# Reading the interface between a minibinder and a RING-type domain

Our starting design is a 90-residue minibinder that lays two helices against a RING-type domain-containing protein from Thermoprotei, possibly just one domain of that protein.

Target: MSCEICGLKQAEYTCRICGRRVCSEDYDYEERVCLVCKHTLCQICRRQLSIATCKYCRRAACEDCLIQVSLHEYVCVECYRRIHGGRE

Starting binder: MNEEEREEIVEIEIERYKKQILSFLEKQIRAVPHPRYAIIAIEILVEQIIRRLRRKGKLGEEVVERIETQLREFKRELIEAIIELYGENQ

The predicted pose of the binder on its target:
Amino acid sequence: MSCEICGLKQAEYTCRICGRRVCSEDYDYEERVCLVCKHTLCQICRRQLSIATCKYCRRAACEDCLIQVSLHEYVCVECYRRIHGGRE
Amino acid sequence: MNEEEREEIVEIEIERYKKQILSFLEKQIRAVPHPRYAIIAIEILVEQIIRRLRRKGKLGEEVVERIETQLREFKRELIEAIIELYGENQ
């Protein structure tokens, strides 16, 4: 079965995020994800793909790790806690 | 919920998701400037958005289905644009 990213090599691994079968060159062994998912992985929880970046720290994070503070602005839960004293 | 309210929700959510997709596509292209990776990134992002939309269950089945339909159309349009930009000019 050919790699679902490059189409050139044998698929050997399965991405835990998207389920695509990929070759060794398109797989990140530490995170167990394909390279596409690696570049978009939430930098806070590393369990889901990011949807936006934090206004303050600029890290990309998933919906569960971001708080929307305006139509187009997000603050990650870590920065939000730091700014507001960690209160809910 | 009436039809006018459903249409407004669909419009708001679609625009929000389109902005998310375009923002992450730009990041992916800067990291790996290869059309195949960009196409796969769009496919993955749309799949994950739809999966989360259905898992949450907040918007009702009809609204979710309309959002899904429009996101799949947007995906197709983006993929076609990438193929045209890189495939025909090479």
């Amino acid at each position: 079965m050919s790699c679902e990213i490059c189409g050139l090599k044998q698929a050997e691994y399965t991405c835990r995020i998207c389920g695509r079968r990929v070759c060794s060159e398109d797989y990140d062994y530490e995170e167990r994800v394909c390279l596409v998912c690696k570049h978009t992985l939430c930098q806070i929880c590393r369990r889901q793909l990011s949807i936006a970046t934090c206004k303050y720290c600029r890290r990309a994070a998933c919906e569960d790790c971001l708080i929307q503070v305006s139509l187009h602005e997000y603050v990650c839960v870590e920065c939000y806690r730091r700014i507001h004293g960690g209160r809910e | 919920m009436n039809e006018e309210e459903r249409e407004e929700i669909v419009e708001i959510e679609i625009e929000r998701y389109k902005k998310q997709i375009l923002s992450f596509l730009e990041k992916q292209i800067r990291a790996v400037p290869h059309p195949r990776y960009a196409i796969i990134a769009i496919e993955i992002l749309v799949e994950q958005i739809i999966r989360r939309l259905r898992r949450k269950g907040k918007l009702g089945e009809e609204v979710v289905e309309r959002i899904e339909t429009q996101l799949r159309e947007f995906k197709r349009e983006l993929i076609e644009a990438i193929i045209e930009l890189y495939g025909e000019n090479q």

The binder's first helix rests Phe24 on the target's Thr40, Ser50 and Ile51. Along the second, Tyr37, Ile40 and Ile44 meet a mostly nonpolar patch, while Glu43 and Glu47 pair with the target's Arg20, and Arg52 and Lys56 with its Glu63.

Every structure and binding change here is computed, with none measured in a lab. Each step is compared with the baseline, the best design so far.

## Contacts along both helices

Does the binder hold the target better with lysine in place of Tyr37? No, it is predicted to bind worse. Tyrosine packs on the target's Ile5 and Asp26 and hydrogen-bonds to the latter. Lysine keeps Ile5 and forms a salt bridge with Asp26 but stops packing against it, and the binder's Arg36 loses Ile5. Charge seems a poor substitute for the ring's broad surface.

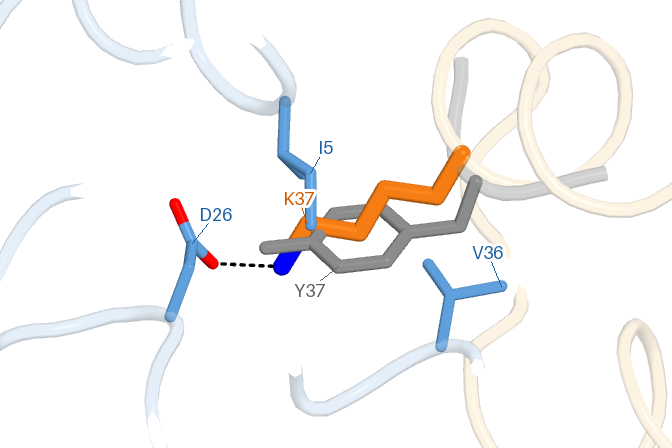
Lysine (orange) in place of Tyr37 (gray), with the target's Ile5, Asp26 and Val36 in blue. Only one of the repeated predictions is pictured each time, with dashes for its possible hydrogen bonds; the discussion ignores those that don't recur across predictions.

Does aspartate in place of Arg52 compromise binding? Yes, severely, in the prediction. Arginine forms a salt bridge with the target's Glu63, whereas the variant has no reliable bound arrangement. Setting one negative charge near another is a plausible cause.

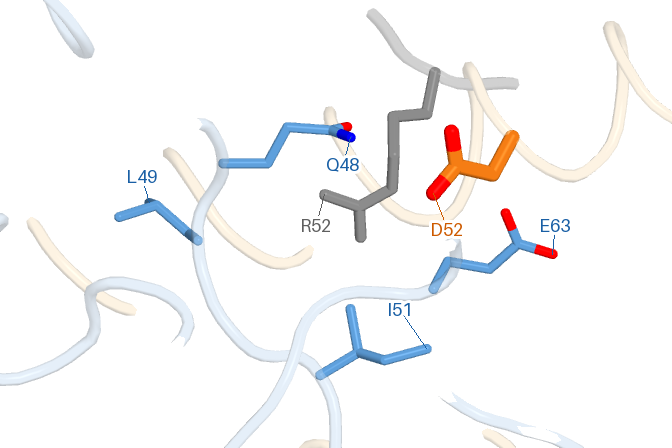
Aspartate in place of Arg52, with the target's Gln48, Leu49, Ile51 and Glu63.

Should we worry about serine in place of Phe24 together with valine in place of the binder's Gln48? Yes, predicted binding falls sharply. Phenylalanine covers the target's Thr40, Ser50 and Ile51, while glutamine packs on its Leu49 and hydrogen-bonds to its Ile17 backbone. The variant cannot be placed with confidence, and either change could be responsible.

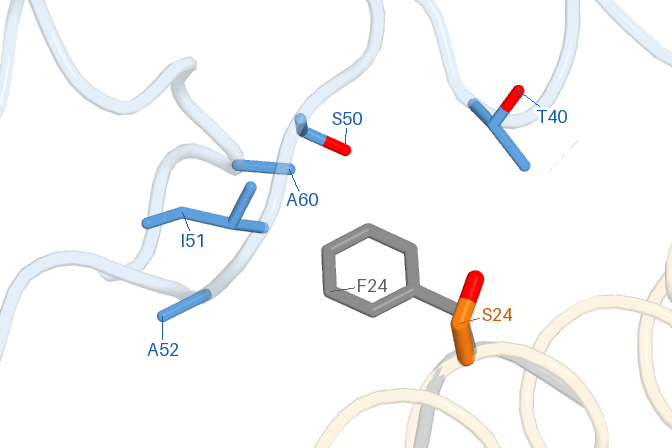
Serine in place of Phe24, laid onto the earlier design's pose, with the target's Thr40, Ser50 and Ile51.

Should glutamate in place of Lys27 be avoided? Not necessarily, as binding is expected to stay about the same. Neither side chain on this first-helix position touches the target consistently, and contacts elsewhere shift in both directions. The baseline keeps lysine.

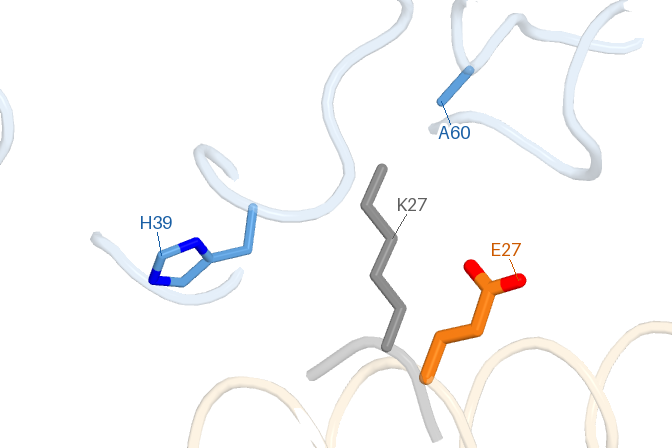
Glutamate in place of Lys27, with the target's His39 and Ala60.

## The middle of the second helix

Would tyrosine in place of Ile44 hurt binding? Yes, it is predicted to hurt badly. Isoleucine nestles among the target's Cys18, Arg20, Val36 and Cys37. With tyrosine, no convincing complex emerges, perhaps because the ring is too bulky for that space.

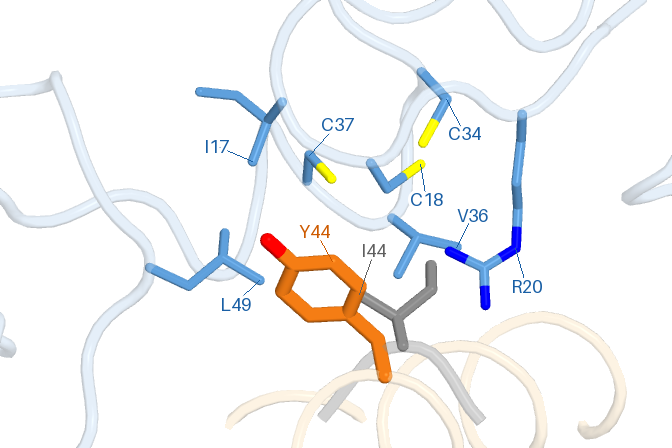
Tyrosine in place of Ile44, with the target's Cys18, Arg20, Val36 and Cys37.

Is leucine in place of Ile40 likely to strengthen binding? No, it is expected to weaken it greatly. Isoleucine packs on the target's Ile5 and Val36, but the leucine variant's placement is uncertain. The two side chains are the same size and branch differently, so shape may matter as much as greasiness.

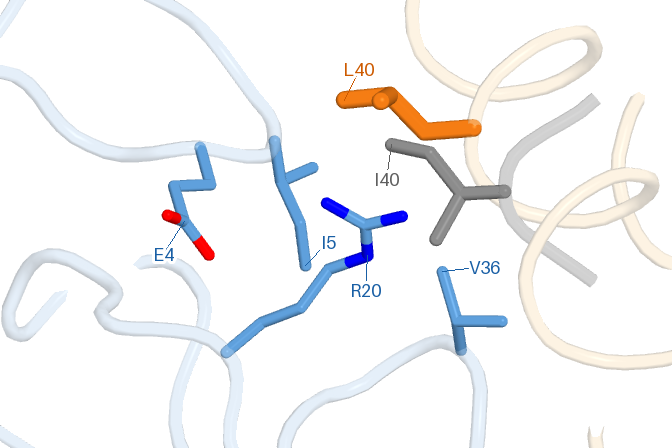
Leucine in place of Ile40, with the target's Ile5, Arg20 and Val36.

## Around the central patch

Does the binder do better with threonine in place of Ser23? Yes, predicted binding improves, and this becomes the baseline. Neither residue makes a lasting target contact from this spot on the first helix. The binder's Phe24 gains packing on the target's Ala60, and its Lys56 on Glu63, so the benefit may be indirect.

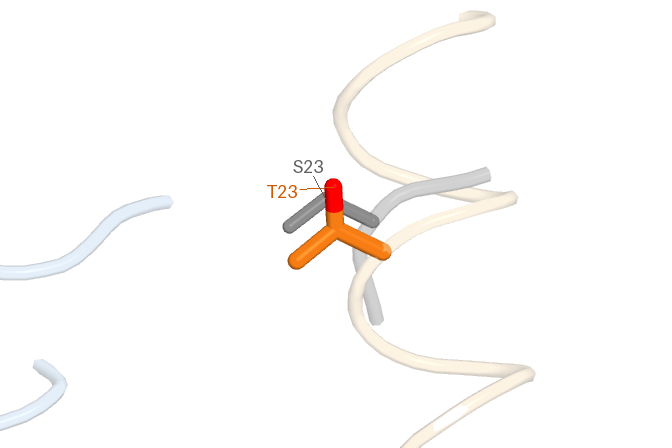
Threonine in place of Ser23, with no target residue close enough to draw.

Does lysine in place of Tyr37 compromise this new baseline? Yes, and the predicted loss is large. Lysine again keeps the target's Ile5 and trades packing and a hydrogen bond at Asp26 for a salt bridge. The contacts don't explain why the cost is greater this time.

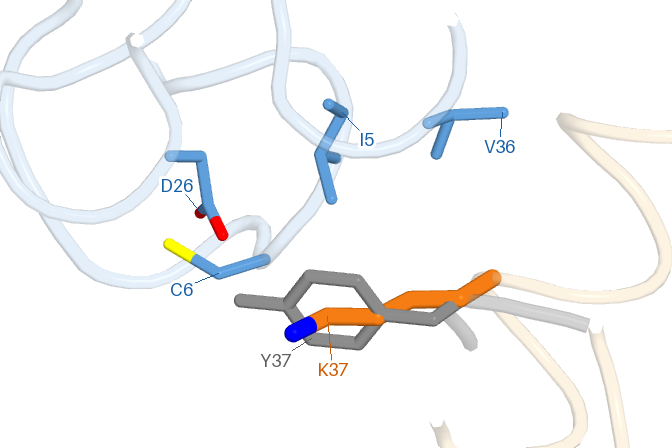
Lysine in place of Tyr37, with the target's Ile5, Cys6, Asp26 and Val36.

Is alanine in place of Arg52 cause for concern? Yes, binding is predicted to worsen. Arginine packs against the target's Glu63 and pairs with its charge, while alanine only grazes it. The binder's Phe24 and Gln48 also lose contacts. Taken with the aspartate result, this suggests the site wants a long, positive side chain.

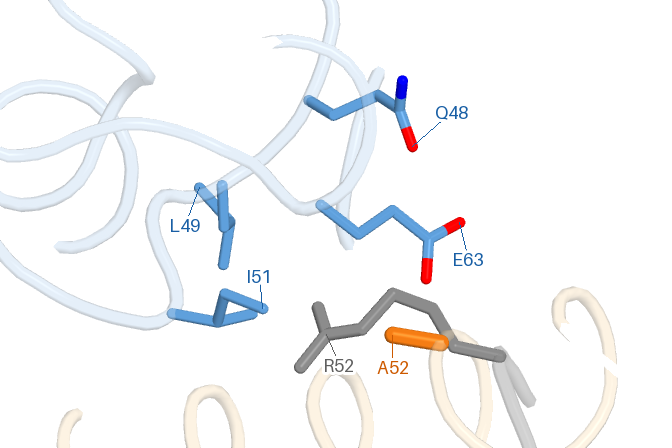
Alanine in place of Arg52, with the target's Gln48, Leu49, Ile51 and Glu63.

Should we steer clear of phenylalanine in place of Val32? Yes, modelled binding drops. From the binder's loop, valine just brushes the target's His39, and phenylalanine packs on it. But the binder's Ala31 loses His39, its Gln28 loses the target's Val36, and its Gln48 loses the backbone hydrogen bond to Ile17. The ring may gain its contact by displacing others.

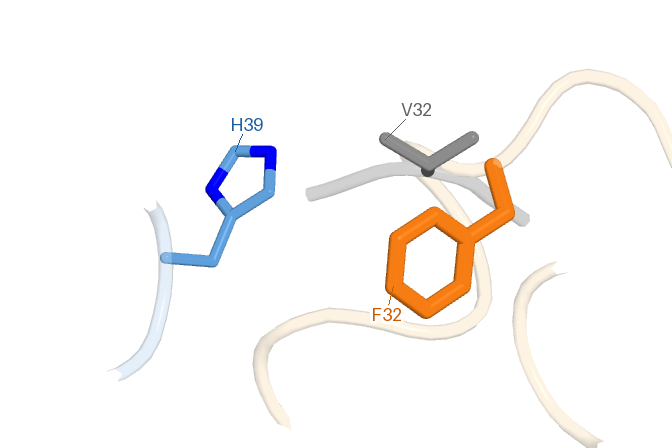
Phenylalanine in place of Val32, with the target's His39.

Would arginine in place of Phe24 loosen the binder's grip? Yes, considerably, according to the prediction. In this baseline, phenylalanine spans the target's Thr40, Ser50, Ile51, Ala52 and Ala60. Arginine keeps only Ser50, adding a hydrogen bond there, and the binder's Gln48 loses its backbone bond. This uncharged patch appears to suit a broad, nonpolar side chain.

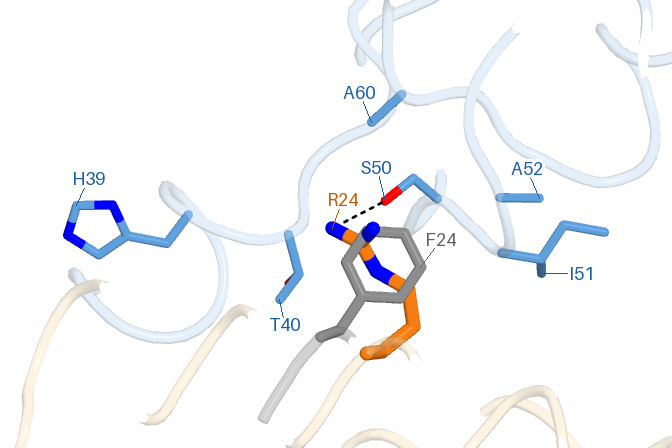
Arginine in place of Phe24, with the target's Thr40, Ser50, Ile51, Ala52 and Ala60.

Are asparagine in place of Glu43 and aspartate in place of Glu47 likely to strengthen binding together? No, they are expected to weaken it greatly. Both glutamates form salt bridges with the target's Arg20, and the variant finds no dependable fit. Lost charge or shorter reach could explain it, but this step cannot separate the changes.

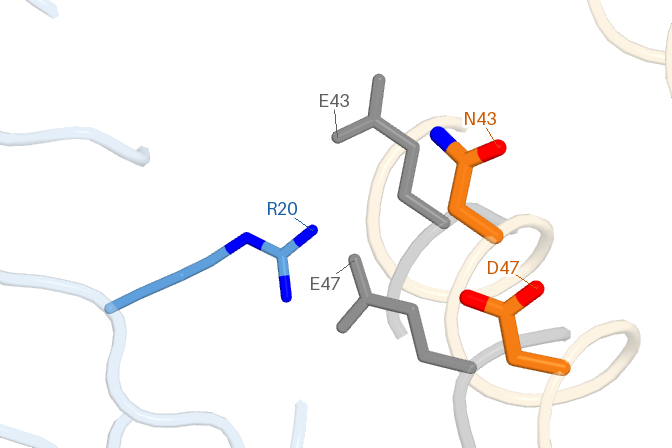
Asparagine in place of Glu43 and aspartate in place of Glu47, with the target's Arg20.

## The first helix and its neighbors

Is binding better with histidine in place of Lys19? Yes, it is predicted to be, and histidine joins the baseline. Lysine scarcely reaches His72 in a target loop, whereas histidine packs against it. Contact between the two rings is a reasonable explanation.

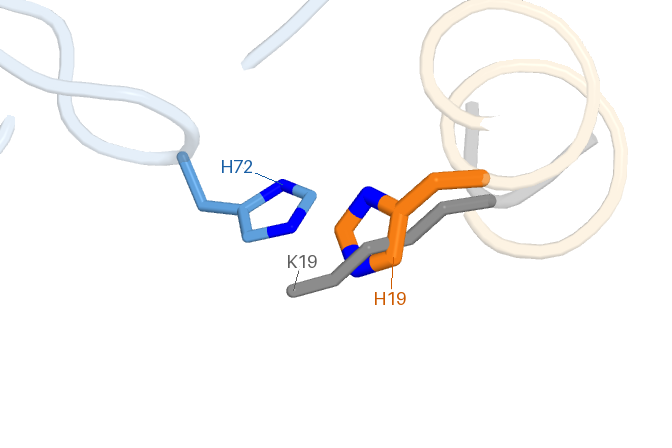
Histidine in place of Lys19, with the target's His72.

Does valine in place of Gln20, along with glutamine in place of Ala31, compromise binding? No, the pair is a predicted improvement, and both are carried forward. Valine preserves packing on the target's Ile51, while glutamine makes less contact with its His39 than alanine does.

Elsewhere, the binder's Arg16 gains a salt bridge to the target's Glu63 and a hydrogen bond to Tyr74, and the binder's Tyr17 hydrogen-bonds to Glu63. Phe24 gives up the target's Ser50, Ile51 and Ala52. The helix may be settling differently, though neither change can be credited alone.

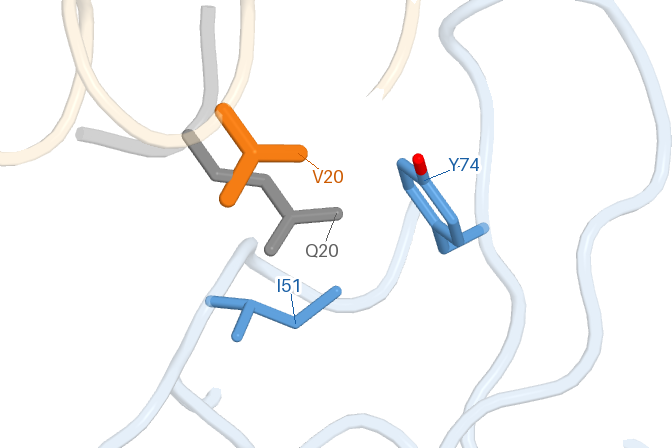
Valine in place of Gln20, with the target's Ile51 and Tyr74.

Should leucine in place of Lys27 worry us? Yes, predicted binding is far worse. Lysine skims the target's Ala60, while leucine packs on its Thr53. Meanwhile, the binder's Ile44 and Leu45 lose the target's Leu49, and its Tyr17 stops packing on Glu63. Since glutamate was tolerated earlier, the trouble may be a nonpolar contact that pulls the binder out of position.

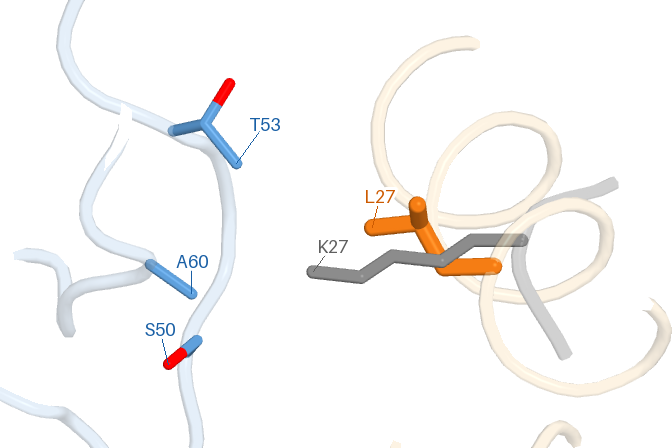
Leucine in place of Lys27, with the target's Ser50, Thr53 and Ala60.

Should tryptophan in place of Glu13, combined with asparagine in place of Tyr37, be avoided? Yes, computed binding drops steeply. Glutamate lightly touches the target's Gln68, and tryptophan finds no consistent partner. Asparagine loses tyrosine's hydrogen bond to the target's Asp26 and hardly reaches its Ile5 and Val36. The binder's Glu43 also loses its salt bridge to Arg20. Losing the ring fits the lysine results, but either change may contribute.

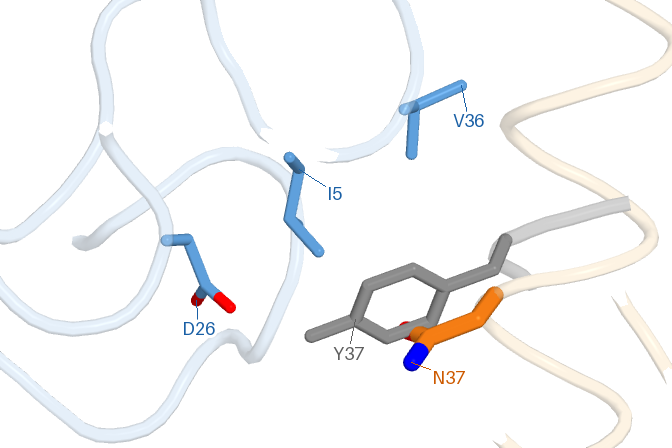
Asparagine in place of Tyr37, with the target's Ile5, Asp26 and Val36.

Would phenylalanine in place of Val20, plus glutamine in place of Tyr37, hurt binding? Yes, the pair is predicted to hurt a great deal. Phenylalanine exchanges valine's packing on the target's Ile51 for glancing contact with Ser50 and Ala52. Glutamine keeps the target's Ile5 but loses Val36 and Asp26, and the binder's Arg16 and Tyr17 let go of Glu63. Both helices lose contacts, so neither change can be singled out.

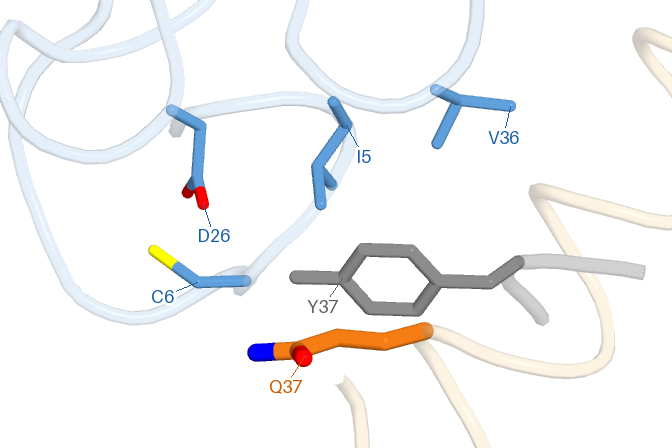
Glutamine in place of Tyr37, with the target's Ile5, Cys6, Asp26 and Val36.

## What this target wants

The best design carries histidine in place of Lys19, valine in place of Gln20, threonine in place of Ser23 and glutamine in place of Ala31. It is predicted to bind far better than the starting design, with a confidently modelled interface.

Final binder: MNEEEREEIVEIEIERYKHVILTFLEKQIRQVPHPRYAIIAIEILVEQIIRRLRRKGKLGEEVVERIETQLREFKRELIEAIIELYGENQ

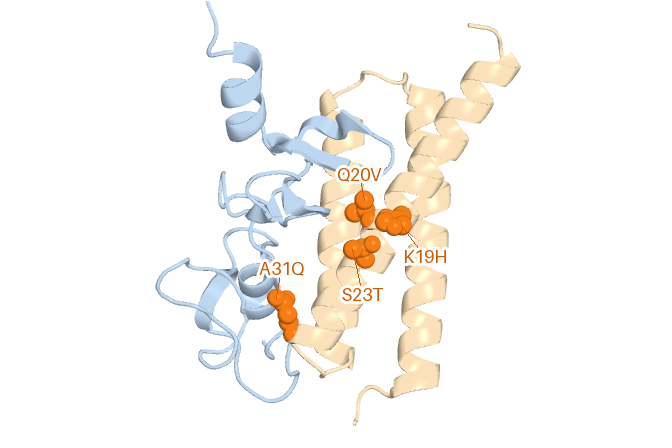
The final complex, with the target in pale blue, the binder in pale orange and side chains that differ from the start as orange spheres.

On the second helix, the predictions favor isoleucine at binder positions 40 and 44, fitted around the target's Val36, and tyrosine at 37, which combines packing with a hydrogen bond to the target's Asp26. They also favor complementary charges: the binder's Arg52 facing the target's Glu63 and Asp64, and glutamates near its Arg20, though only Glu43 retains that salt bridge in the final model.

On the first helix, they favor phenylalanine at 24 against the target's Thr40, histidine at 19 against its His72, and threonine at 23. Val20 and Gln31 are supported only as a pair, and the binder's Arg16 and Tyr17 contact the target's Glu63 but are untested.

The predictions argue against reshaping the two isoleucines, replacing the rings at 24 and 37 with flexible polar side chains, or removing the positive charge at 52. They also discourage leucine at 27 and phenylalanine at 32, where new packing comes with contacts lost elsewhere.